Student: The target is a DUF551 domain-containing protein from Morganella morganii. Its site is a patch of strands and loops, and the binder is an antibody Fv.

Target sequence: MNTNMVRLRKDTAPGRPEFAADCRTRHRQKEMKMEWIKCSEKMPEDRSGVLLWDADIEEVISGHYSHKTQLFYHHGHLIENEITHWCMPPQPPDGG

Starting design: VH: EVKLHQSGAELVNPGASVKISCKAPGYDSKKFVIEWVKQRPGHGLEWIGEILPYFGETNYNEKFKDKATFTADTSSNTAYMQLSSLTSDDSAVYYCAKLALRYWGQGTTVTVSS VL: DIELTQSPSSMYASLGERVTITCKASQDISRSLNWFQQKPGKSPKTLIYHSKYLQDGVPSRFSGSGSGQDYSLIISSLEFEDMGIYYCLQFDSGSWTFGGGTKLELK

Tutor: Every structure and binding outcome here comes from computation rather than experiment. Numbering is sequential along each chain, not an antibody scheme. Each trial changes the best design so far, the working design, and is compared with it.

Student: Tell me what heavy-chain L52S, in CDR-H2, does to predicted affinity.

Tutor: It lowers it sharply. The leucine rests against target L78, and with serine the complex cannot be placed reliably. Serine may be too small for this space. L52 stays.

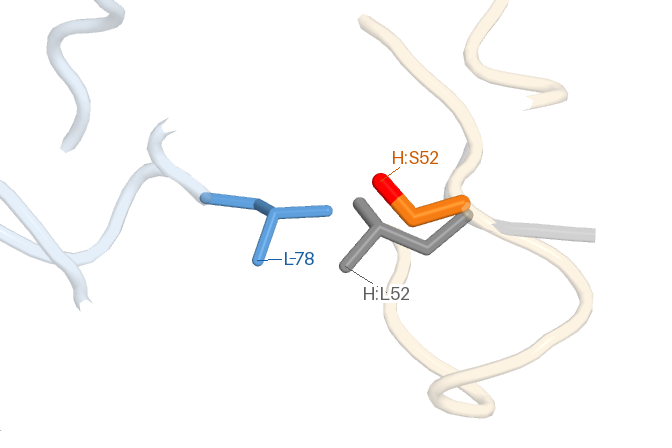
Heavy-chain L52S is laid onto the earlier pose near target L78, with the old side chain gray, the new one orange and the target blue. In every panel, a dashed line is a polar contact in that particular model; the text counts only contacts that most of the models share.

Student: Is the variant with heavy-chain K30L and K31Y and light-chain Y53L expected to bind less well?

Tutor: Yes, far less well. In CDR-H1, K30 only grazes the target, while K31 lies against target L71 and E80 and hydrogen-bonds to the backbone of E80 and N81. In CDR-L2, Y53 touches target L8 and bonds to E59. The variant has no dependable pose, and no single change can be blamed.

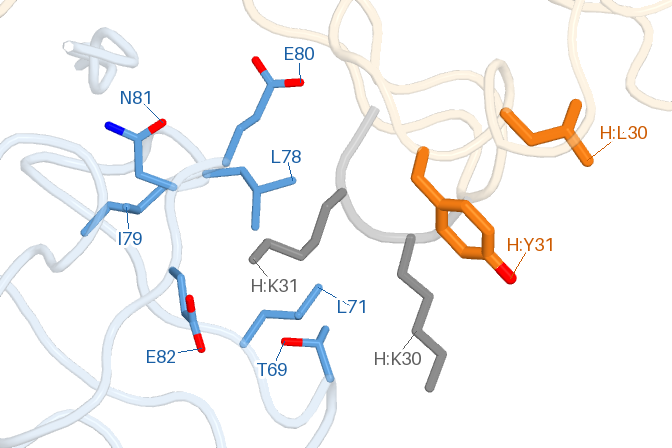
Heavy-chain K30L and K31Y are laid onto the earlier pose near target L71, E80 and N81.

Student: Could you say whether light-chain F91G, in CDR-L3, is a favourable change?

Tutor: It is predicted to be unfavourable. The phenylalanine contacts target V6, and the glycine variant finds no convincing placement. Losing the ring may leave a cavity or loosen the loop.

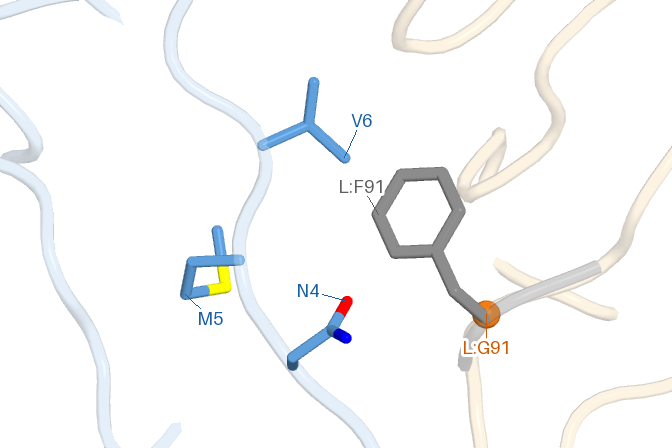
Light-chain F91G is laid onto the earlier pose near target N4, M5 and V6.

Student: Is heavy-chain L99N, in CDR-H3, predicted to give the better binder?

Tutor: Yes, predicted better, and it joins the working design. Leucine's packing against target E80 gives way to a hydrogen bond from the asparagine's backbone. The pose shifts, costing heavy-chain K31 its bond to the target E80 backbone and heavy-chain E50 its packing with target H77. Since the new bond uses backbone, the side chain may help indirectly.

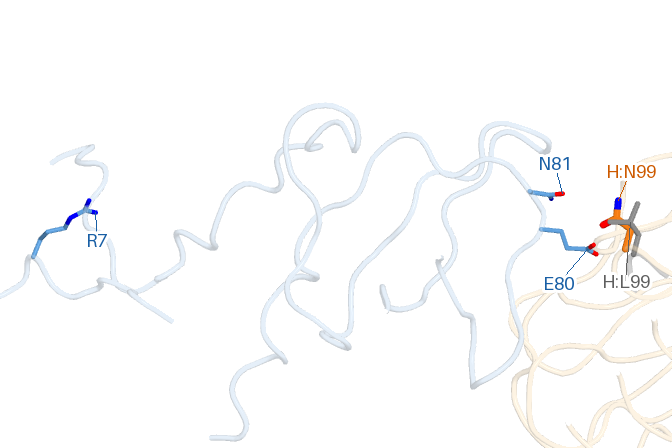
Heavy-chain L99N is shown with target R7, E80 and N81.

Student: Is the light-chain Y53F version a better binder than the working design?

Tutor: No, they are predicted to be on par, so Y53 stays. Tyrosine now touches target I57 and E59, bonding to E59 and the I57 backbone. Phenylalanine lacks the hydroxyl and keeps only the I57 packing, which suggests those bonds add little overall.

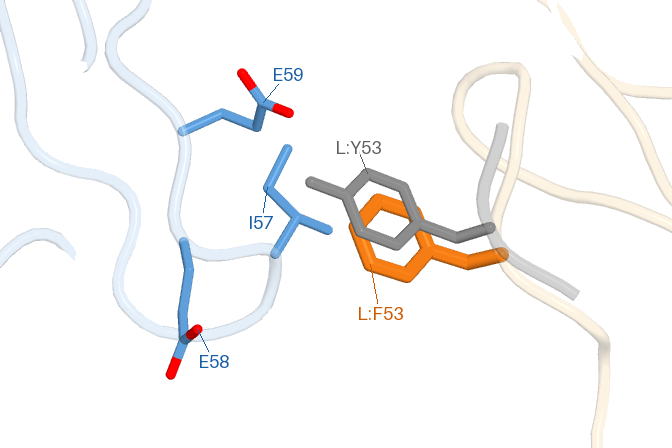
Light-chain Y53F is shown with target I57, E58 and E59.

Student: Tell me what heavy-chain L52V with light-chain S32T and D92T does to predicted affinity.

Tutor: It lowers it. Valine still reaches target L78, and light-chain position 32 has no lasting contact either way. In CDR-L3, D92 bonds to target H74 by its side chain and to H74 and H75 by its backbone, whereas threonine merely brushes target H77. That loss may matter, but it is not isolated, and the pose shifts and gains heavy-chain contacts.

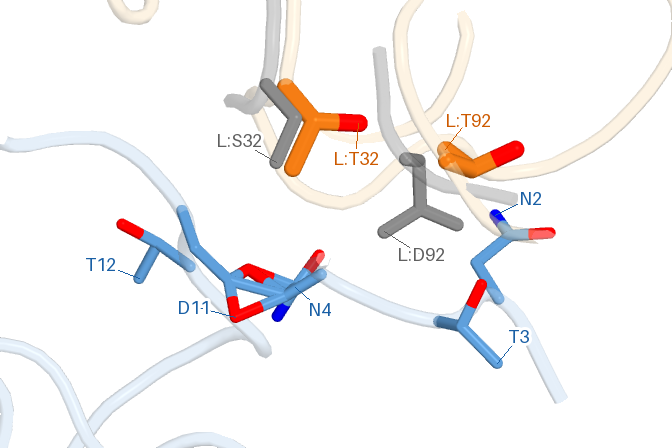
Light-chain D92T and S32T appear near target N2, T3 and N4, with the old binder laid onto the new pose.

Student: Does the light-chain S93R variant bind less well in the predictions?

Tutor: Yes, much less well. This CDR-L3 serine sits against target H75, and arginine leaves no trustworthy pose. A long, charged side chain may not fit beside that target loop.

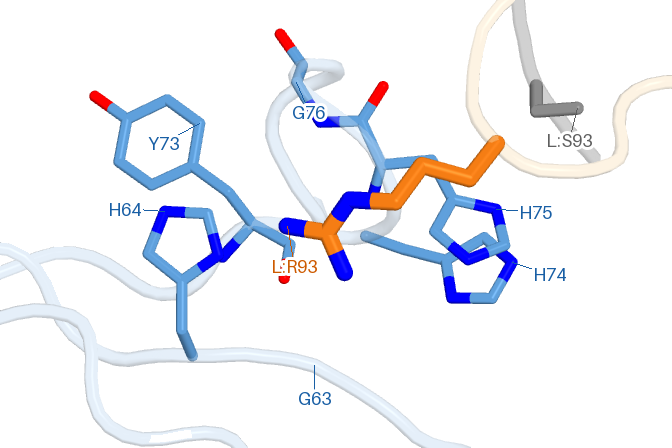
Light-chain S93R is laid onto the earlier pose near target H74, H75 and G76.

Student: Is light-chain F91G favourable now that the working design carries heavy-chain N99?

Tutor: No, it is again predicted unfavourable. Here neither residue holds a target contact, yet the pose moves, and heavy-chain V33 leaves target E80 while polar contacts form elsewhere. The ring may support the binder's own shape.

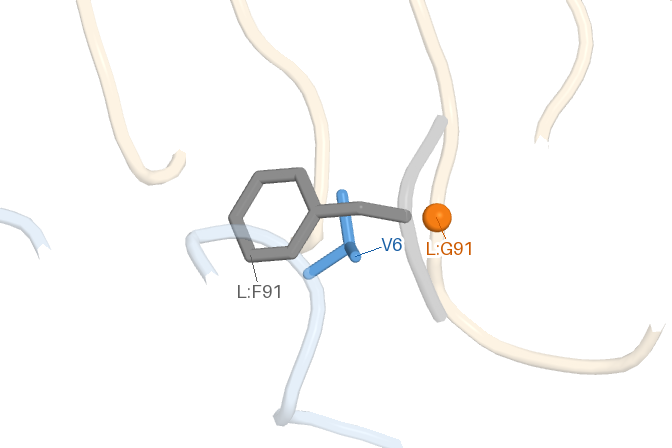
Light-chain F91G appears near target V6, with the old binder laid onto the new pose.

Student: Is the framework change light-chain Y49N predicted to give the better binder?

Tutor: No, predicted worse. Tyrosine leans on target I57, while asparagine makes no stable contact and the pose shifts. A short, polar side chain probably covers that hydrophobic residue poorly.

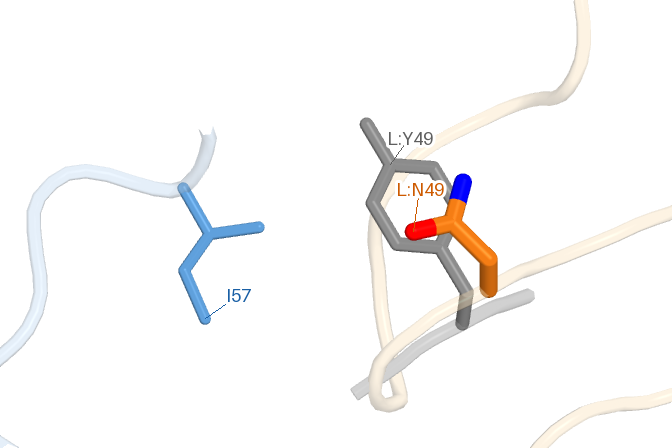
Light-chain Y49N is shown with target I57.

Student: Does light-chain Y53H make a better binder than the working design?

Tutor: Yes, it is predicted to, and it is carried forward. Histidine keeps the packing with target I57 and the hydrogen bond to E59. Tyrosine's bond to the I57 backbone and its E59 packing disappear, as does a salt bridge from light-chain K52 to target E59. A smaller polar ring may suit this acidic edge, but the contacts alone do not explain the gain.

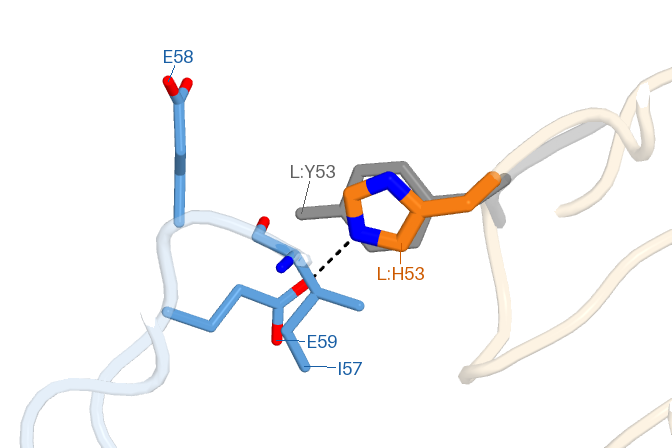
Light-chain Y53H is shown with target I57, E58 and E59.

Student: Tell me what heavy-chain V33R and E50H with light-chain S93Y do to predicted affinity.

Tutor: They lower it greatly. In CDR-H1, V33 touches target L78 and E80; arginine loses L78 but adds a bond from its backbone to E80. In CDR-H2, E50 hydrogen-bonds to target H77, which histidine hardly reaches. Light-chain Y93 keeps serine's contact with target H75. The heavy-chain losses are plausible causes, though this trial cannot separate them.

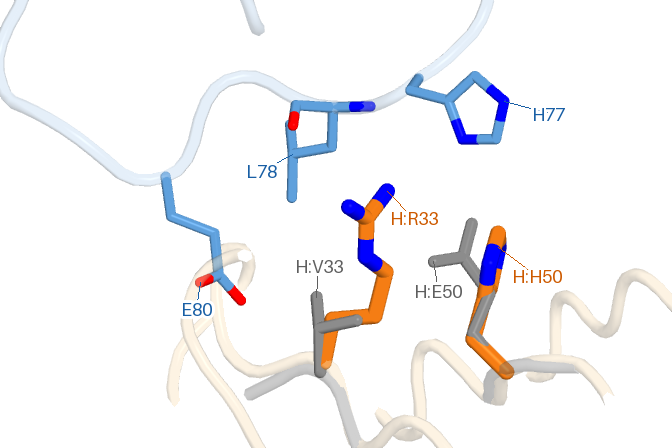
Heavy-chain V33R and E50H appear near target H77, L78 and E80, with the old binder laid onto the new pose.

Student: Is heavy-chain N99L with light-chain D92Y and W96F expected to bind less well?

Tutor: Yes, less well. Leucine retains the backbone bond to target E80 and adds packing. In CDR-L3, Y92 touches target H74 and H75, and F96 touches target H77, but both positions lose their hydrogen bonds. The pose also shifts, and light-chain H53 leaves target I57. Packing alone may serve the target's histidines poorly.

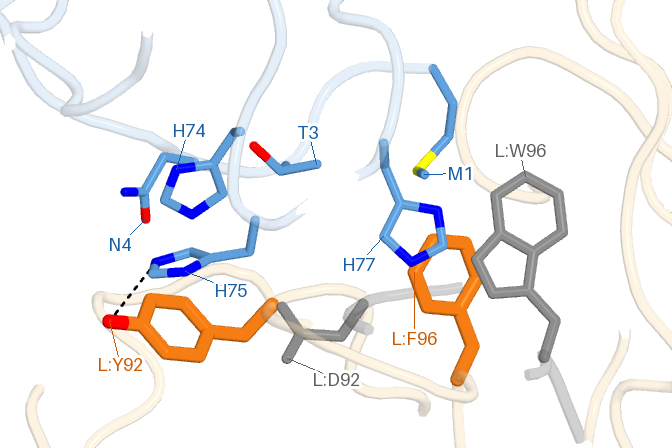
Light-chain D92Y and W96F are shown with target H74, H75 and H77.

Student: Are heavy-chain K30P and F55Y with light-chain S32I favourable together?

Tutor: No, they are predicted to be strongly unfavourable. In CDR-H2, F55 rests on target T69 and L71, while the other two original residues only skim the target. Proline restricts the backbone and the other changes add bulk, but without a reliable pose the cause stays open.

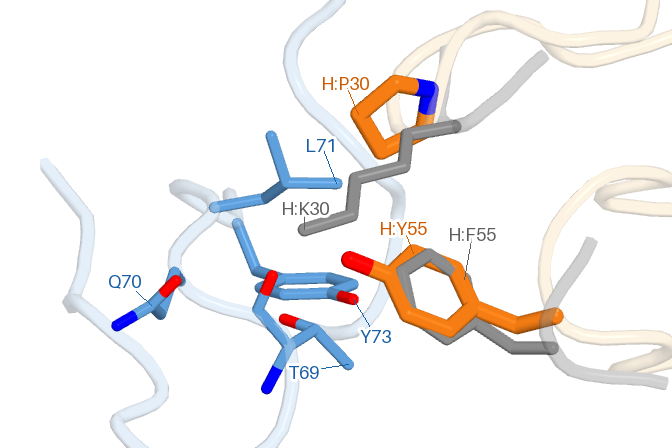
Heavy-chain F55Y and K30P are laid onto the earlier pose near target T69, L71 and Y73.

Student: Is the variant with heavy-chain L52T and A100R and light-chain G94A predicted to be the better binder?

Tutor: Yes, predicted better, and all three enter the working design. Threonine touches target L78 more faintly than leucine does. In CDR-H3, alanine grazes target E80, and arginine also grazes H74 and I79. Light-chain A94 keeps glycine's backbone bond to target H77.

Elsewhere, new hydrogen bonds join heavy-chain E57 to target Y73, heavy-chain N59 to the target G76 backbone, and light-chain H50 to target E59, while light-chain S93 loses its packing with target H75. The benefit may be indirect, and no one change can take the credit.

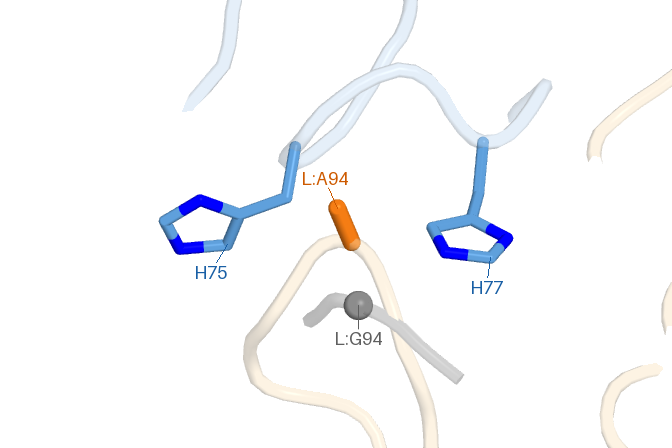
Light-chain G94A is shown with target H75 and H77.

Student: Is the heavy-chain V33W version better than this working design?

Tutor: No, it is a poorer binder in the predictions. Both residues contact target L78 and E80. Despite new light-chain contacts, heavy-chain E57 and N99 and light-chain H50 lose hydrogen bonds, so the bulky ring may nudge the interface out of alignment.

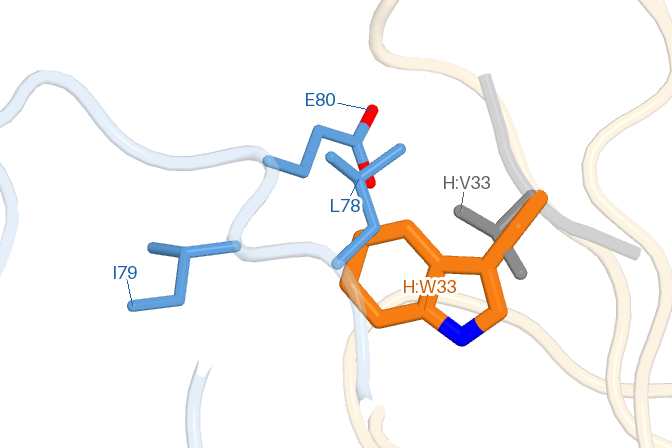
Heavy-chain V33W is shown with target L78, I79 and E80.

Student: Tell me what heavy-chain E50L with light-chain Y49F and D92Y does to predicted affinity.

Tutor: It lowers it steeply. Leucine touches target H77 but cannot make glutamate's hydrogen bond. Phenylalanine still covers target I57. Light-chain Y92 bonds to target H74 and H75 only through its backbone. Heavy-chain E35 also ends up near target E80, pairing like charges. Lost bonds and repulsion could both contribute.

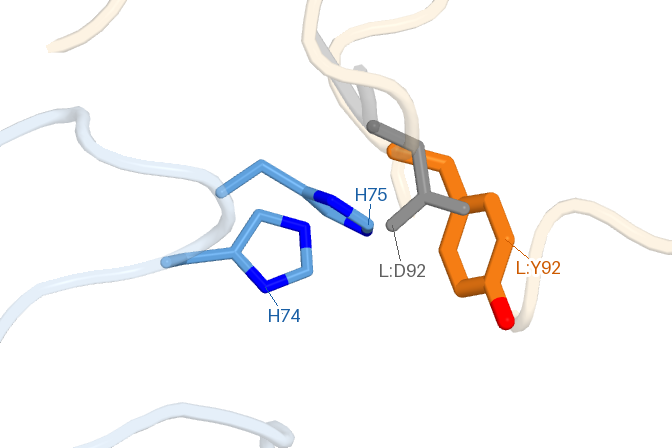
Light-chain D92Y is shown with target H74 and H75.

Student: Is heavy-chain R100L with light-chain H50T and D92S expected to bind less well?

Tutor: Yes, less well. Heavy-chain position 100 stays at the fringe. In CDR-L2, threonine keeps histidine's contact with target I57 but loses its bond to E59. Serine bonds to target H74 and H75 by its backbone, without aspartate's side-chain bond to H74. Either polar loss might be responsible.

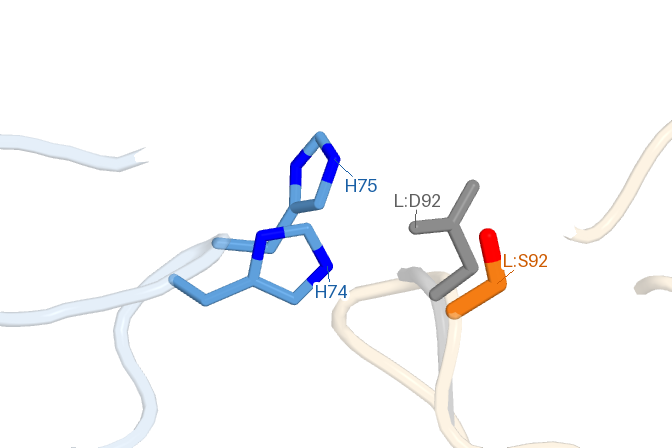
Light-chain D92S is shown with target H74 and H75.

Student: Could you say whether heavy-chain R100M is favourable?

Tutor: It is predicted to be neutral, so arginine stays. Arginine brushes target H74, I79 and E80, and methionine only E80, suggesting that positive charge is not essential here.

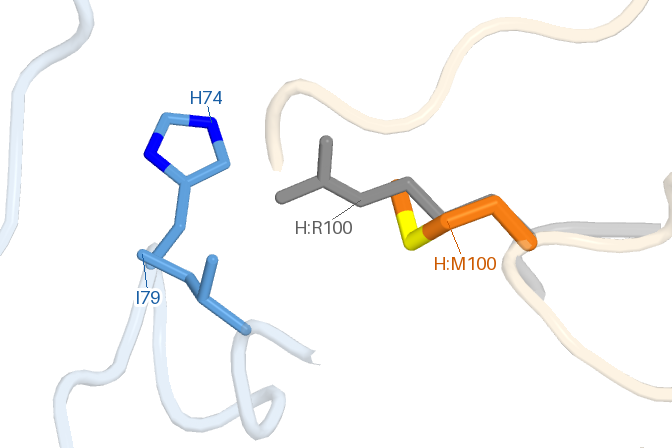
Heavy-chain R100M is shown with target H74 and I79.

Student: Which design is best overall?

Tutor: The one carrying heavy-chain L52T, L99N and A100R with light-chain Y53H and G94A. It is predicted to bind far better than the start, with a confidently modelled interface.

Final design: VH: EVKLHQSGAELVNPGASVKISCKAPGYDSKKFVIEWVKQRPGHGLEWIGEITPYFGETNYNEKFKDKATFTADTSSNTAYMQLSSLTSDDSAVYYCAKNRLRYWGQGTTVTVSS VL: DIELTQSPSSMYASLGERVTITCKASQDISRSLNWFQQKPGKSPKTLIYHSKHLQDGVPSRFSGSGSGQDYSLIISSLEFEDMGIYYCLQFDSASWTFGGGTKLELK

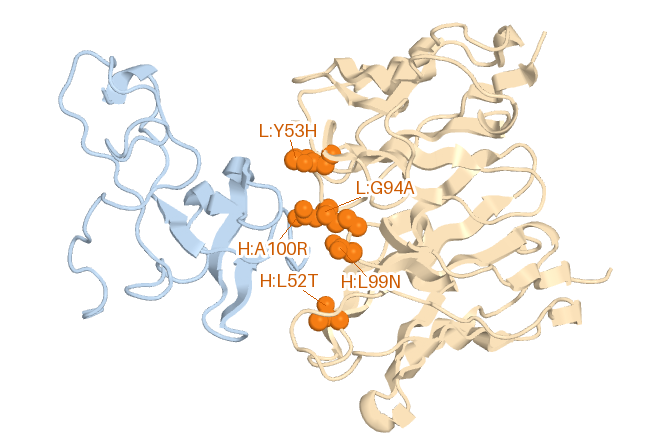
The final complex shows the target in pale blue and the binder in pale orange, with side chains that differ from the start as orange spheres.

Student: What does this target want from a binder?

Tutor: The predictions favour hydrogen-bonding partners around the target's histidine-rich loop. Light-chain D92 serves target H74 and H75, while heavy-chain E50, light-chain W96 and the backbone of light-chain S93 and A94 serve target H77. Every trial replacing D92, E50 or W96 fares worse, though always alongside other changes.

For target L71, L78 and E80, they favour compact heavy-chain V33, with heavy-chain F55 and K31 supplying further packing. Heavy-chain K98 forms a salt bridge with target E80, and asparagine is preferred to leucine at heavy-chain position 99. Around target I57 and E59, they favour light-chain rings: Y49 for packing, with H50 and H53 for both packing and hydrogen bonds.

They argue against serine at heavy-chain 52, tryptophan at heavy-chain 33, arginine at light-chain 93, and removing the rings at light-chain 49 or 91, even though the last has no steady target contact in the final design.